# Mutating a nanobody against a propanediol dehydratase subunit

The target was the medium subunit of propanediol dehydratase from Veillonella.

Target sequence: MEVIIAPKPTIMIYHHPNVSVETIQDLLFGIEEEGIPYSLEARAASDDILLMADEASHASALSVGVGCSADTLVLSYKNLPPHQFIYRLRNYKQAKQTMRALGANAARLVKGNPFKTDPGLEVAF

Starting nanobody, numbered sequentially rather than by an antibody scheme: QVQLQESGGGLVQAGGSLRLSCAASGTGYLFLLMGWYRQAPGKEREFVATITLVGRPNYADSVKGRFTISRDNAKNTVYLQMNSLKPEDTAVYYCAVRATGRSSGDRDADYWGQGTQVTVSS

The two are predicted to dock like this:
Amino acid sequence: MEVIIAPKPTIMIYHHPNVSVETIQDLLFGIEEEGIPYSLEARAASDDILLMADEASHASALSVGVGCSADTLVLSYKNLPPHQFIYRLRNYKQAKQTMRALGANAARLVKGNPFKTDPGLEVAF
Amino acid sequence: QVQLQESGGGLVQAGGSLRLSCAASGTGYLFLLMGWYRQAPGKEREFVATITLVGRPNYADSVKGRFTISRDNAKNTVYLQMNSLKPEDTAVYYCAVRATGRSSGDRDADYWGQGTQVTVSS
Repeated sequence: MEVIIAPKPTIMIYHHPNVSVETIQDLLFGIEEEGIPYSLEARAASDDILLMADEASHASALSVGVGCSADTLVLSYKNLPPHQFIYRLRNYKQAKQTMRALGANAARLVKGNPFKTDPGLEVAF
Repeated sequence: QVQLQESGGGLVQAGGSLRLSCAASGTGYLFLLMGWYRQAPGKEREFVATITLVGRPNYADSVKGRFTISRDNAKNTVYLQMNSLKPEDTAVYYCAVRATGRSSGDRDADYWGQGTQVTVSS
């Protein structure tokens, strides 16, 4: 009989299948620097990146989700109103520093710490 | 600007209950952390409870099992349900919020309420 270990609570990142870990590594570094675990899961590509982020937030035991398309990242949390997000970053391949700030902010949302500011982050609140 | 409106304090006998409320307002702000601190006469202000935007609470050991913190994100309001009150809980209770805004000037600031008196008589 195998021992079943309960999964660690993580920030959930849902990404399009064609997005590699290398392409989003600065996002992941941002999360890691703040000391919060994350999970990556490939999901069928969708035009609705806000929905993908929302779904990730509901799948996350920490209630924080990131949706990741080929060119856009969205940070959300479980109890936002429909179609609302915290941060969005378009064209993230050209904005590695901003991507790292977004990852840090995902972790800071879990911890309740002040967000990092970055002019490249689109703010929805 | 961020504004905090506290309510719910008062006088209660030991073993009784009170519920504190604090409504936060401010256009363009997100309230990442909301909570309560208290200060008894002659003592330092001490942590009571906080709750994150995603609903994760944290409590001081002295109130665990007796106090429950909650928040209503649609109203940006935090509540503290205080049960089994003891004379040692007598203090001014301060609502505190950590807010972030769209403007860089005041984005990462903590805001404090004016305080509400809770008095627990024996």

All structures and mutation effects described here came from computational prediction, not measurement.

## 1. R102W

Mutant R102W, in CDR3, was a poorer predicted binder than the starting nanobody, which remained the template (the best design so far). The arginine had lain against target V123 and F125 and hydrogen-bonded to their backbones. The mutant could not be placed reliably, perhaps because a rigid indole cannot reproduce arginine's reach and hydrogen bonding.

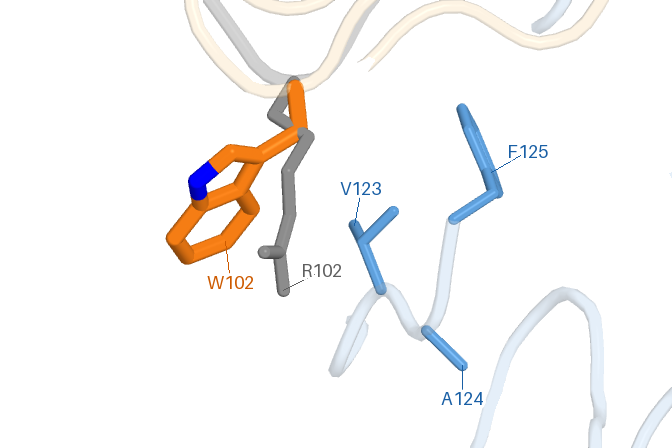
R102W overlaid on the template's pose near target V123, A124 and F125, with the old side chain gray, the new one orange and target residues blue. In every panel, a dashed line is a polar contact in that particular model; the discussion ignores those that don't recur across predictions.

## 2. R56I

In CDR2, R56I was predicted to boost binding, and this mutant became the template. Whereas arginine had only grazed target A61 and L62, isoleucine rested against target V110, and nanobody R98 gained a hydrogen bond to the backbone of target G112. A compact hydrophobic group probably suited the neighboring valine better than a long, charged one.

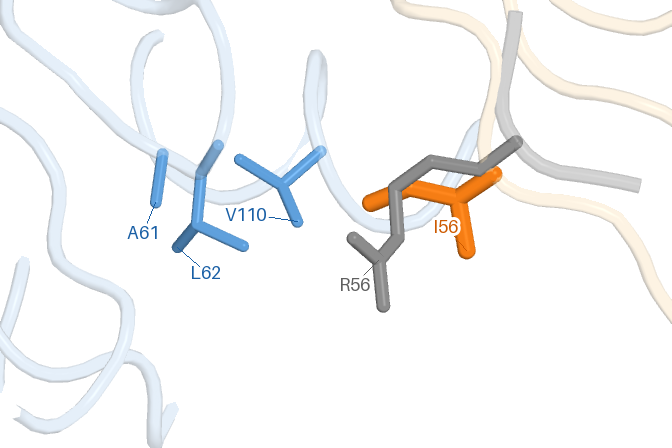
R56I with target A61, L62 and V110.

## 3. L30F

The CDR1 mutation L30F gave a far poorer predicted binder and was discarded. Leucine had contacted a hydrophobic cluster of target I86, F115 and F125, but with phenylalanine no dependable binding mode emerged. Since both side chains are nonpolar, size or shape was the likely problem.

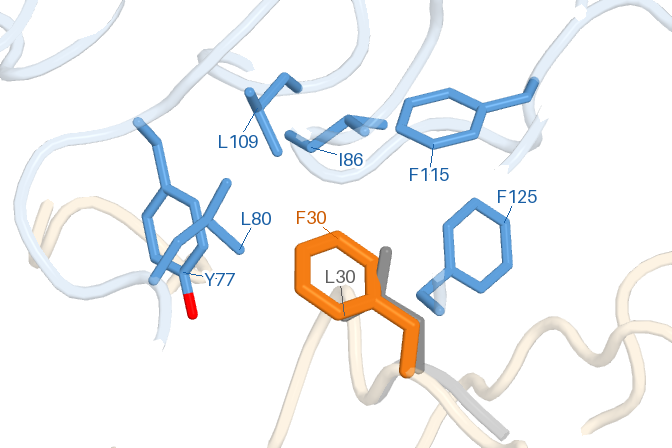
L30F among target Y77, L80, I86, L109, F115 and F125.

## 4. D108L

Predicted binding diminished sharply with D108L in CDR3, so the template kept its aspartate. That residue had touched target P114, while the mutant's placement was uncertain. Leucine can also sit against proline, so this contact alone did not explain the loss.

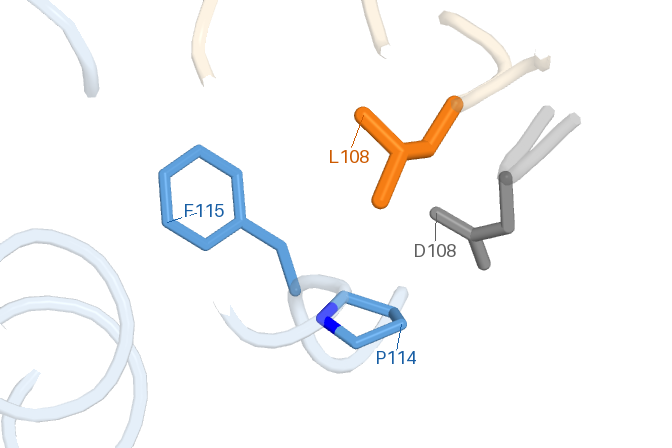
D108L beside target P114 and F115.

## 5. L53D

L53D, in CDR2, made a much poorer predicted binder and was dropped. Leucine had leaned on target Y77, and the mutant had no well-defined position on the target. Burying a carboxylate beside an aromatic ring would probably cost hydration without replacing the nonpolar contact.

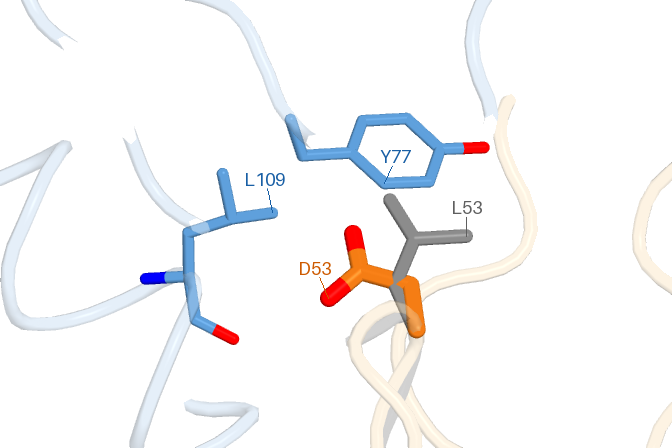
L53D superimposed on the template's pose, with target Y77 and L109.

## 6. L30A

Shortening the CDR1 leucine with L30A was predicted to diminish binding greatly, leaving the template unchanged. The modelled complex became unreliable, plausibly because a methyl group could not span target I86, F115 and F125 as leucine had. Together with L30F, this suggested a narrow size preference.

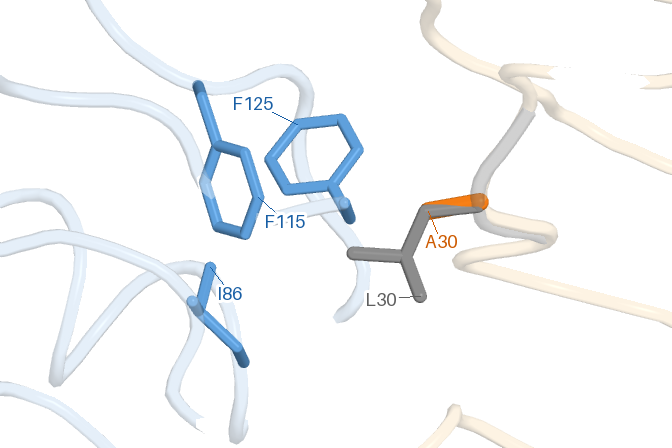
L30A overlaid on the template's pose, with target I86, F115 and F125.

## 7. T100V

The CDR3 mutation T100V left predicted binding essentially unchanged and was not carried forward. Valine met target F115 and F125 just as threonine had. The two side chains have nearly the same shape, so the hydroxyl appeared to add little in this template.

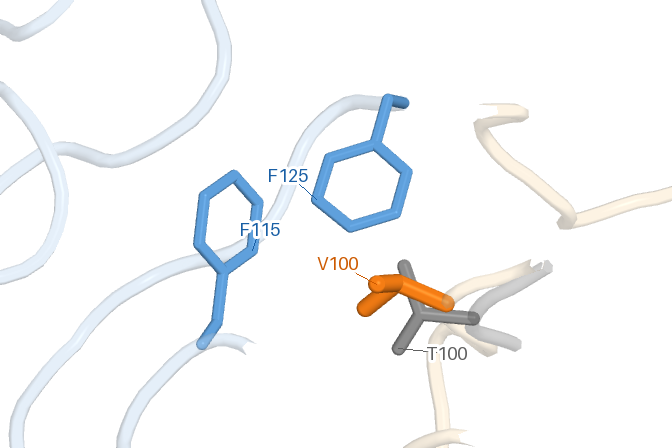
T100V against target F115 and F125.

## 8. R98S

With R98S in CDR3, the nanobody was a far poorer predicted binder, and arginine was retained. It had contacted target P114 and donated a hydrogen bond to the backbone of target G112. Serine was probably too short to do either, although the mutant's pose was too uncertain to confirm this.

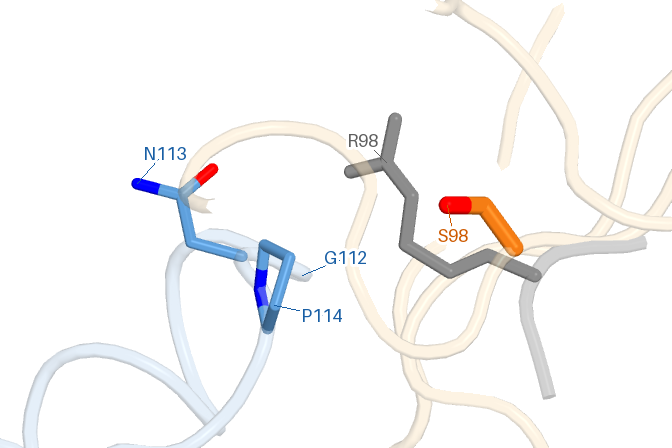
R98S laid onto the template's pose near target G112, N113 and P114.

## 9. L30D

Aspartate in CDR1, as L30D, was predicted to diminish binding severely and was rejected. No trustworthy arrangement replaced leucine's contacts with target I86, F115 and F125. Those side chains offer no partner for a charge, which supported the idea that the site needed a well-fitted hydrophobic residue.

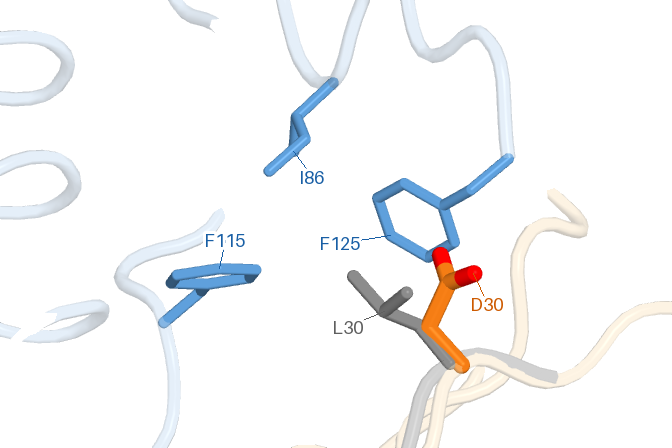
L30D in the template's pose, with target I86, F115 and F125.

## 10. V54T

The CDR2 mutant V54T was a poorer predicted binder and did not replace the template. Valine had rested on target Y77, whereas threonine instead hydrogen-bonded to the backbone of target V110. With shape nearly conserved, the new polar bond apparently failed to repay the lost nonpolar contact.

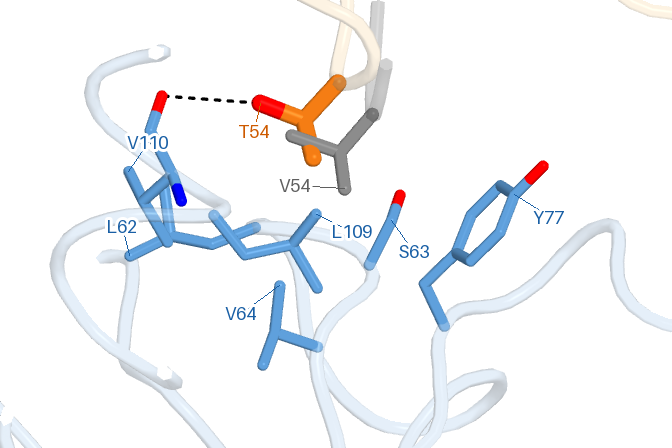
V54T surrounded by target L62, S63, V64, Y77, L109 and V110.

## 11. L53N

L53N greatly diminished predicted binding, so this CDR2 leucine stayed. In place of its contact with target Y77, the prediction offered no settled interface. Asparagine is neutral, so charge alone seemed not to explain the earlier L53D result; both mutations removed hydrophobic surface.

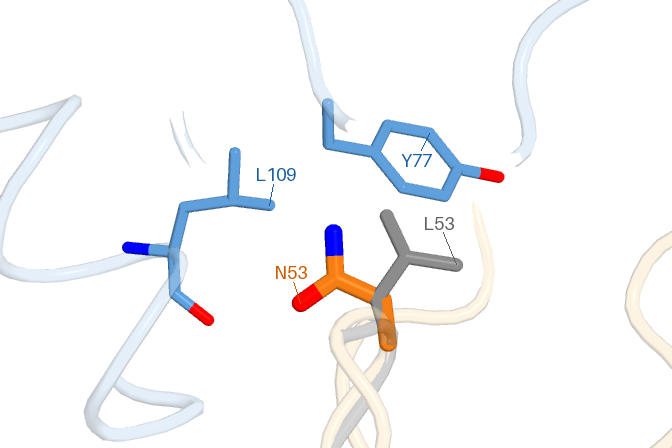
L53N overlaid on the template's pose beside target Y77 and L109.

## 12. L53F

At the same position, L53F also produced a far poorer predicted binder and was set aside. Phenylalanine might in principle stack with target Y77, yet the mutant found no convincing pose. The contact seemed to depend on leucine's size and shape as well as its hydrophobicity.

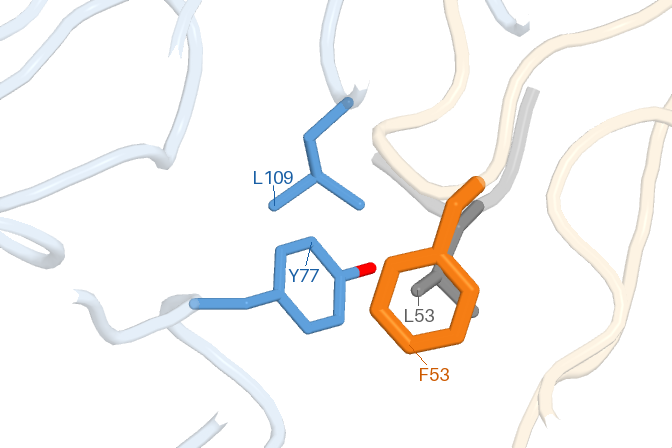
L53F with target Y77 and L109.

## 13. V54L

Lengthening the CDR2 valine through V54L was predicted to diminish binding markedly, and the template stood. Valine had sat against target Y77, while the leucine mutant could not be positioned with confidence. Its extra carbon and different branching may have been hard to accommodate.

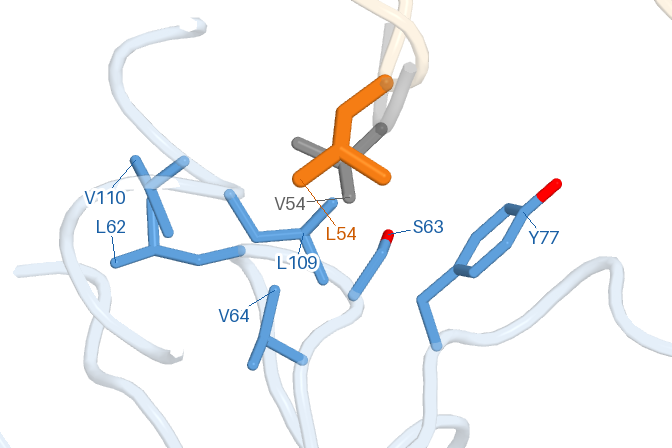
V54L among target L62, S63, V64, Y77, L109 and V110.

## 14. L32M

The CDR1 mutant L32M was a far better predicted binder and became the template, with R56I retained. Leucine had contacted only target F115; methionine kept that partner and also reached target L109, G112 and N113. Its longer, unbranched, flexible side chain probably followed this surface more closely.

CDR3 contacts changed too. Nanobody T100 and D106 now touched target P114, and T100 hydrogen-bonded to the backbone of target F115, while nanobody R98 lost its bond to target G112. The benefit may therefore have extended beyond methionine's own contacts.

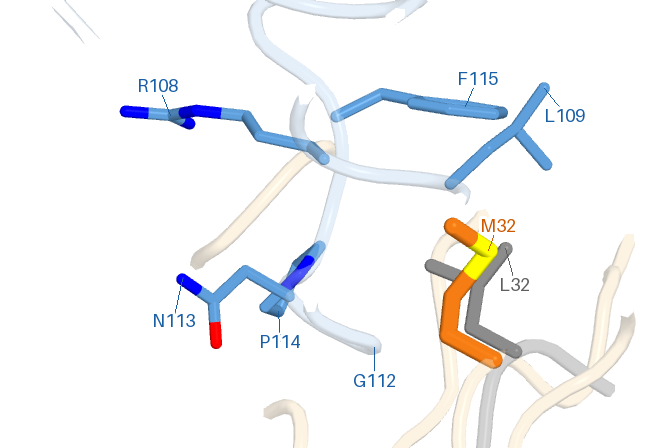
L32M with target R108, L109, G112, N113, P114 and F115.

## 15. R98Y

On the new template, R98Y in CDR3 was predicted to diminish binding steeply and was not kept. Arginine had still lain against target P114, whereas tyrosine left the complex poorly defined. Because the bond to target G112 was already gone, arginine's flexible length or charge apparently mattered in its own right.

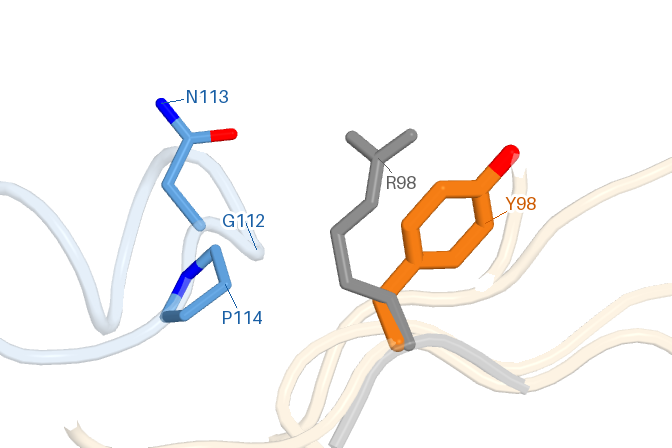
R98Y superimposed on the template's pose, with target G112, N113 and P114.

## 16. V54I

V54I, in CDR2, yielded a much poorer predicted binder and was discarded. Valine had maintained its contact with target Y77, but the mutant lacked a reliable placement. Isoleucine preserves valine's branching near the backbone, so added bulk was the simplest explanation for both this result and V54L.

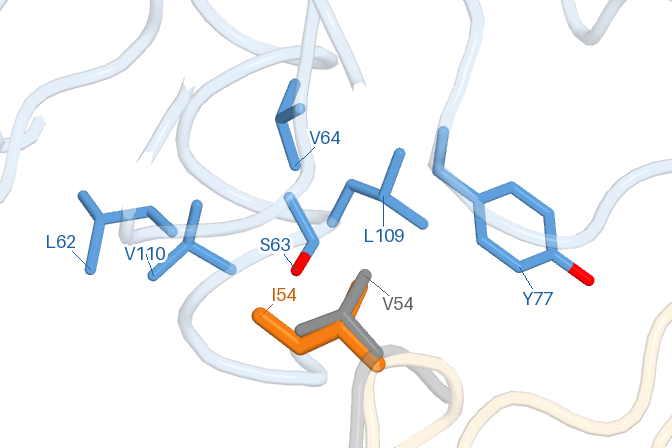
V54I near target L62, S63, V64, Y77, L109 and V110.

## 17. T100I

The CDR3 mutation T100I strongly diminished predicted binding, and threonine remained. It had fitted against target P114, F115 and F125 and hydrogen-bonded to the F115 backbone; the mutant's contacts could not be established. Isoleucine may have been too large or disrupted that bond. Valine had been tolerated only on the earlier template and was not retested, so these explanations could not be separated.

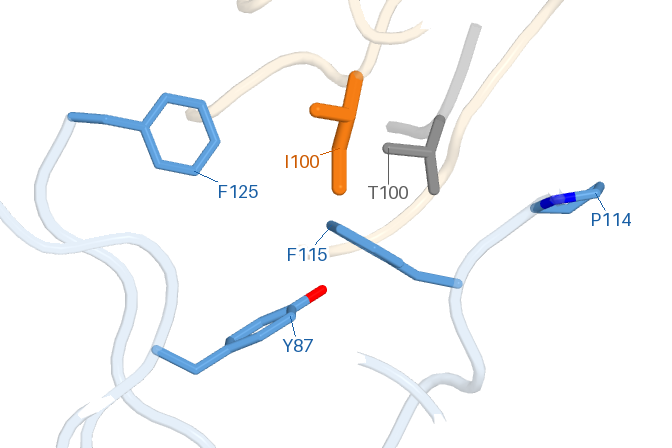
T100I with target Y87, P114, F115 and F125.

## What the target wanted from a binder

The best design carried R56I and L32M. It was a far better predicted binder than the starting nanobody, with moderate confidence in its modelled interface.

Final sequence: QVQLQESGGGLVQAGGSLRLSCAASGTGYLFMLMGWYRQAPGKEREFVATITLVGIPNYADSVKGRFTISRDNAKNTVYLQMNSLKPEDTAVYYCAVRATGRSSGDRDADYWGQGTQVTVSS

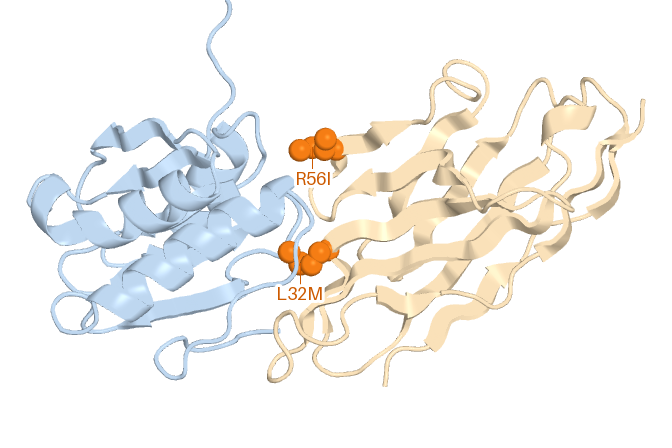
The whole final complex, with the target pale blue, the nanobody pale orange and the side chains from L32M and R56I as orange spheres.

The predictions favored closely fitted hydrophobic residues in CDR1 and CDR2: leucine at 30 against target I86, F115 and F125, methionine at 32 along target L109, G112, N113 and F115, and leucine at 53 with valine at 54 against target Y77. Nanobody L33 and T52 also touched target G112, but were never varied.

In CDR3, they favored arginine at 98 against target P114, a small branched residue such as threonine at 100 beside target F115 and F125, and arginine at 102 to contact target V123 and bond to the F125 backbone. Nanobody I56 and D108 were also preferred over the alternatives tried, although neither was among the final interface contacts.

The changes to avoid, according to the predictions, were replacing those CDR3 arginines, introducing polar groups at nanobody positions 30, 53 or 54, shrinking 30, and adding bulk at 30, 53, 54 or 100. Hydrophobicity alone was not enough: even one extra carbon at position 54 greatly diminished predicted binding.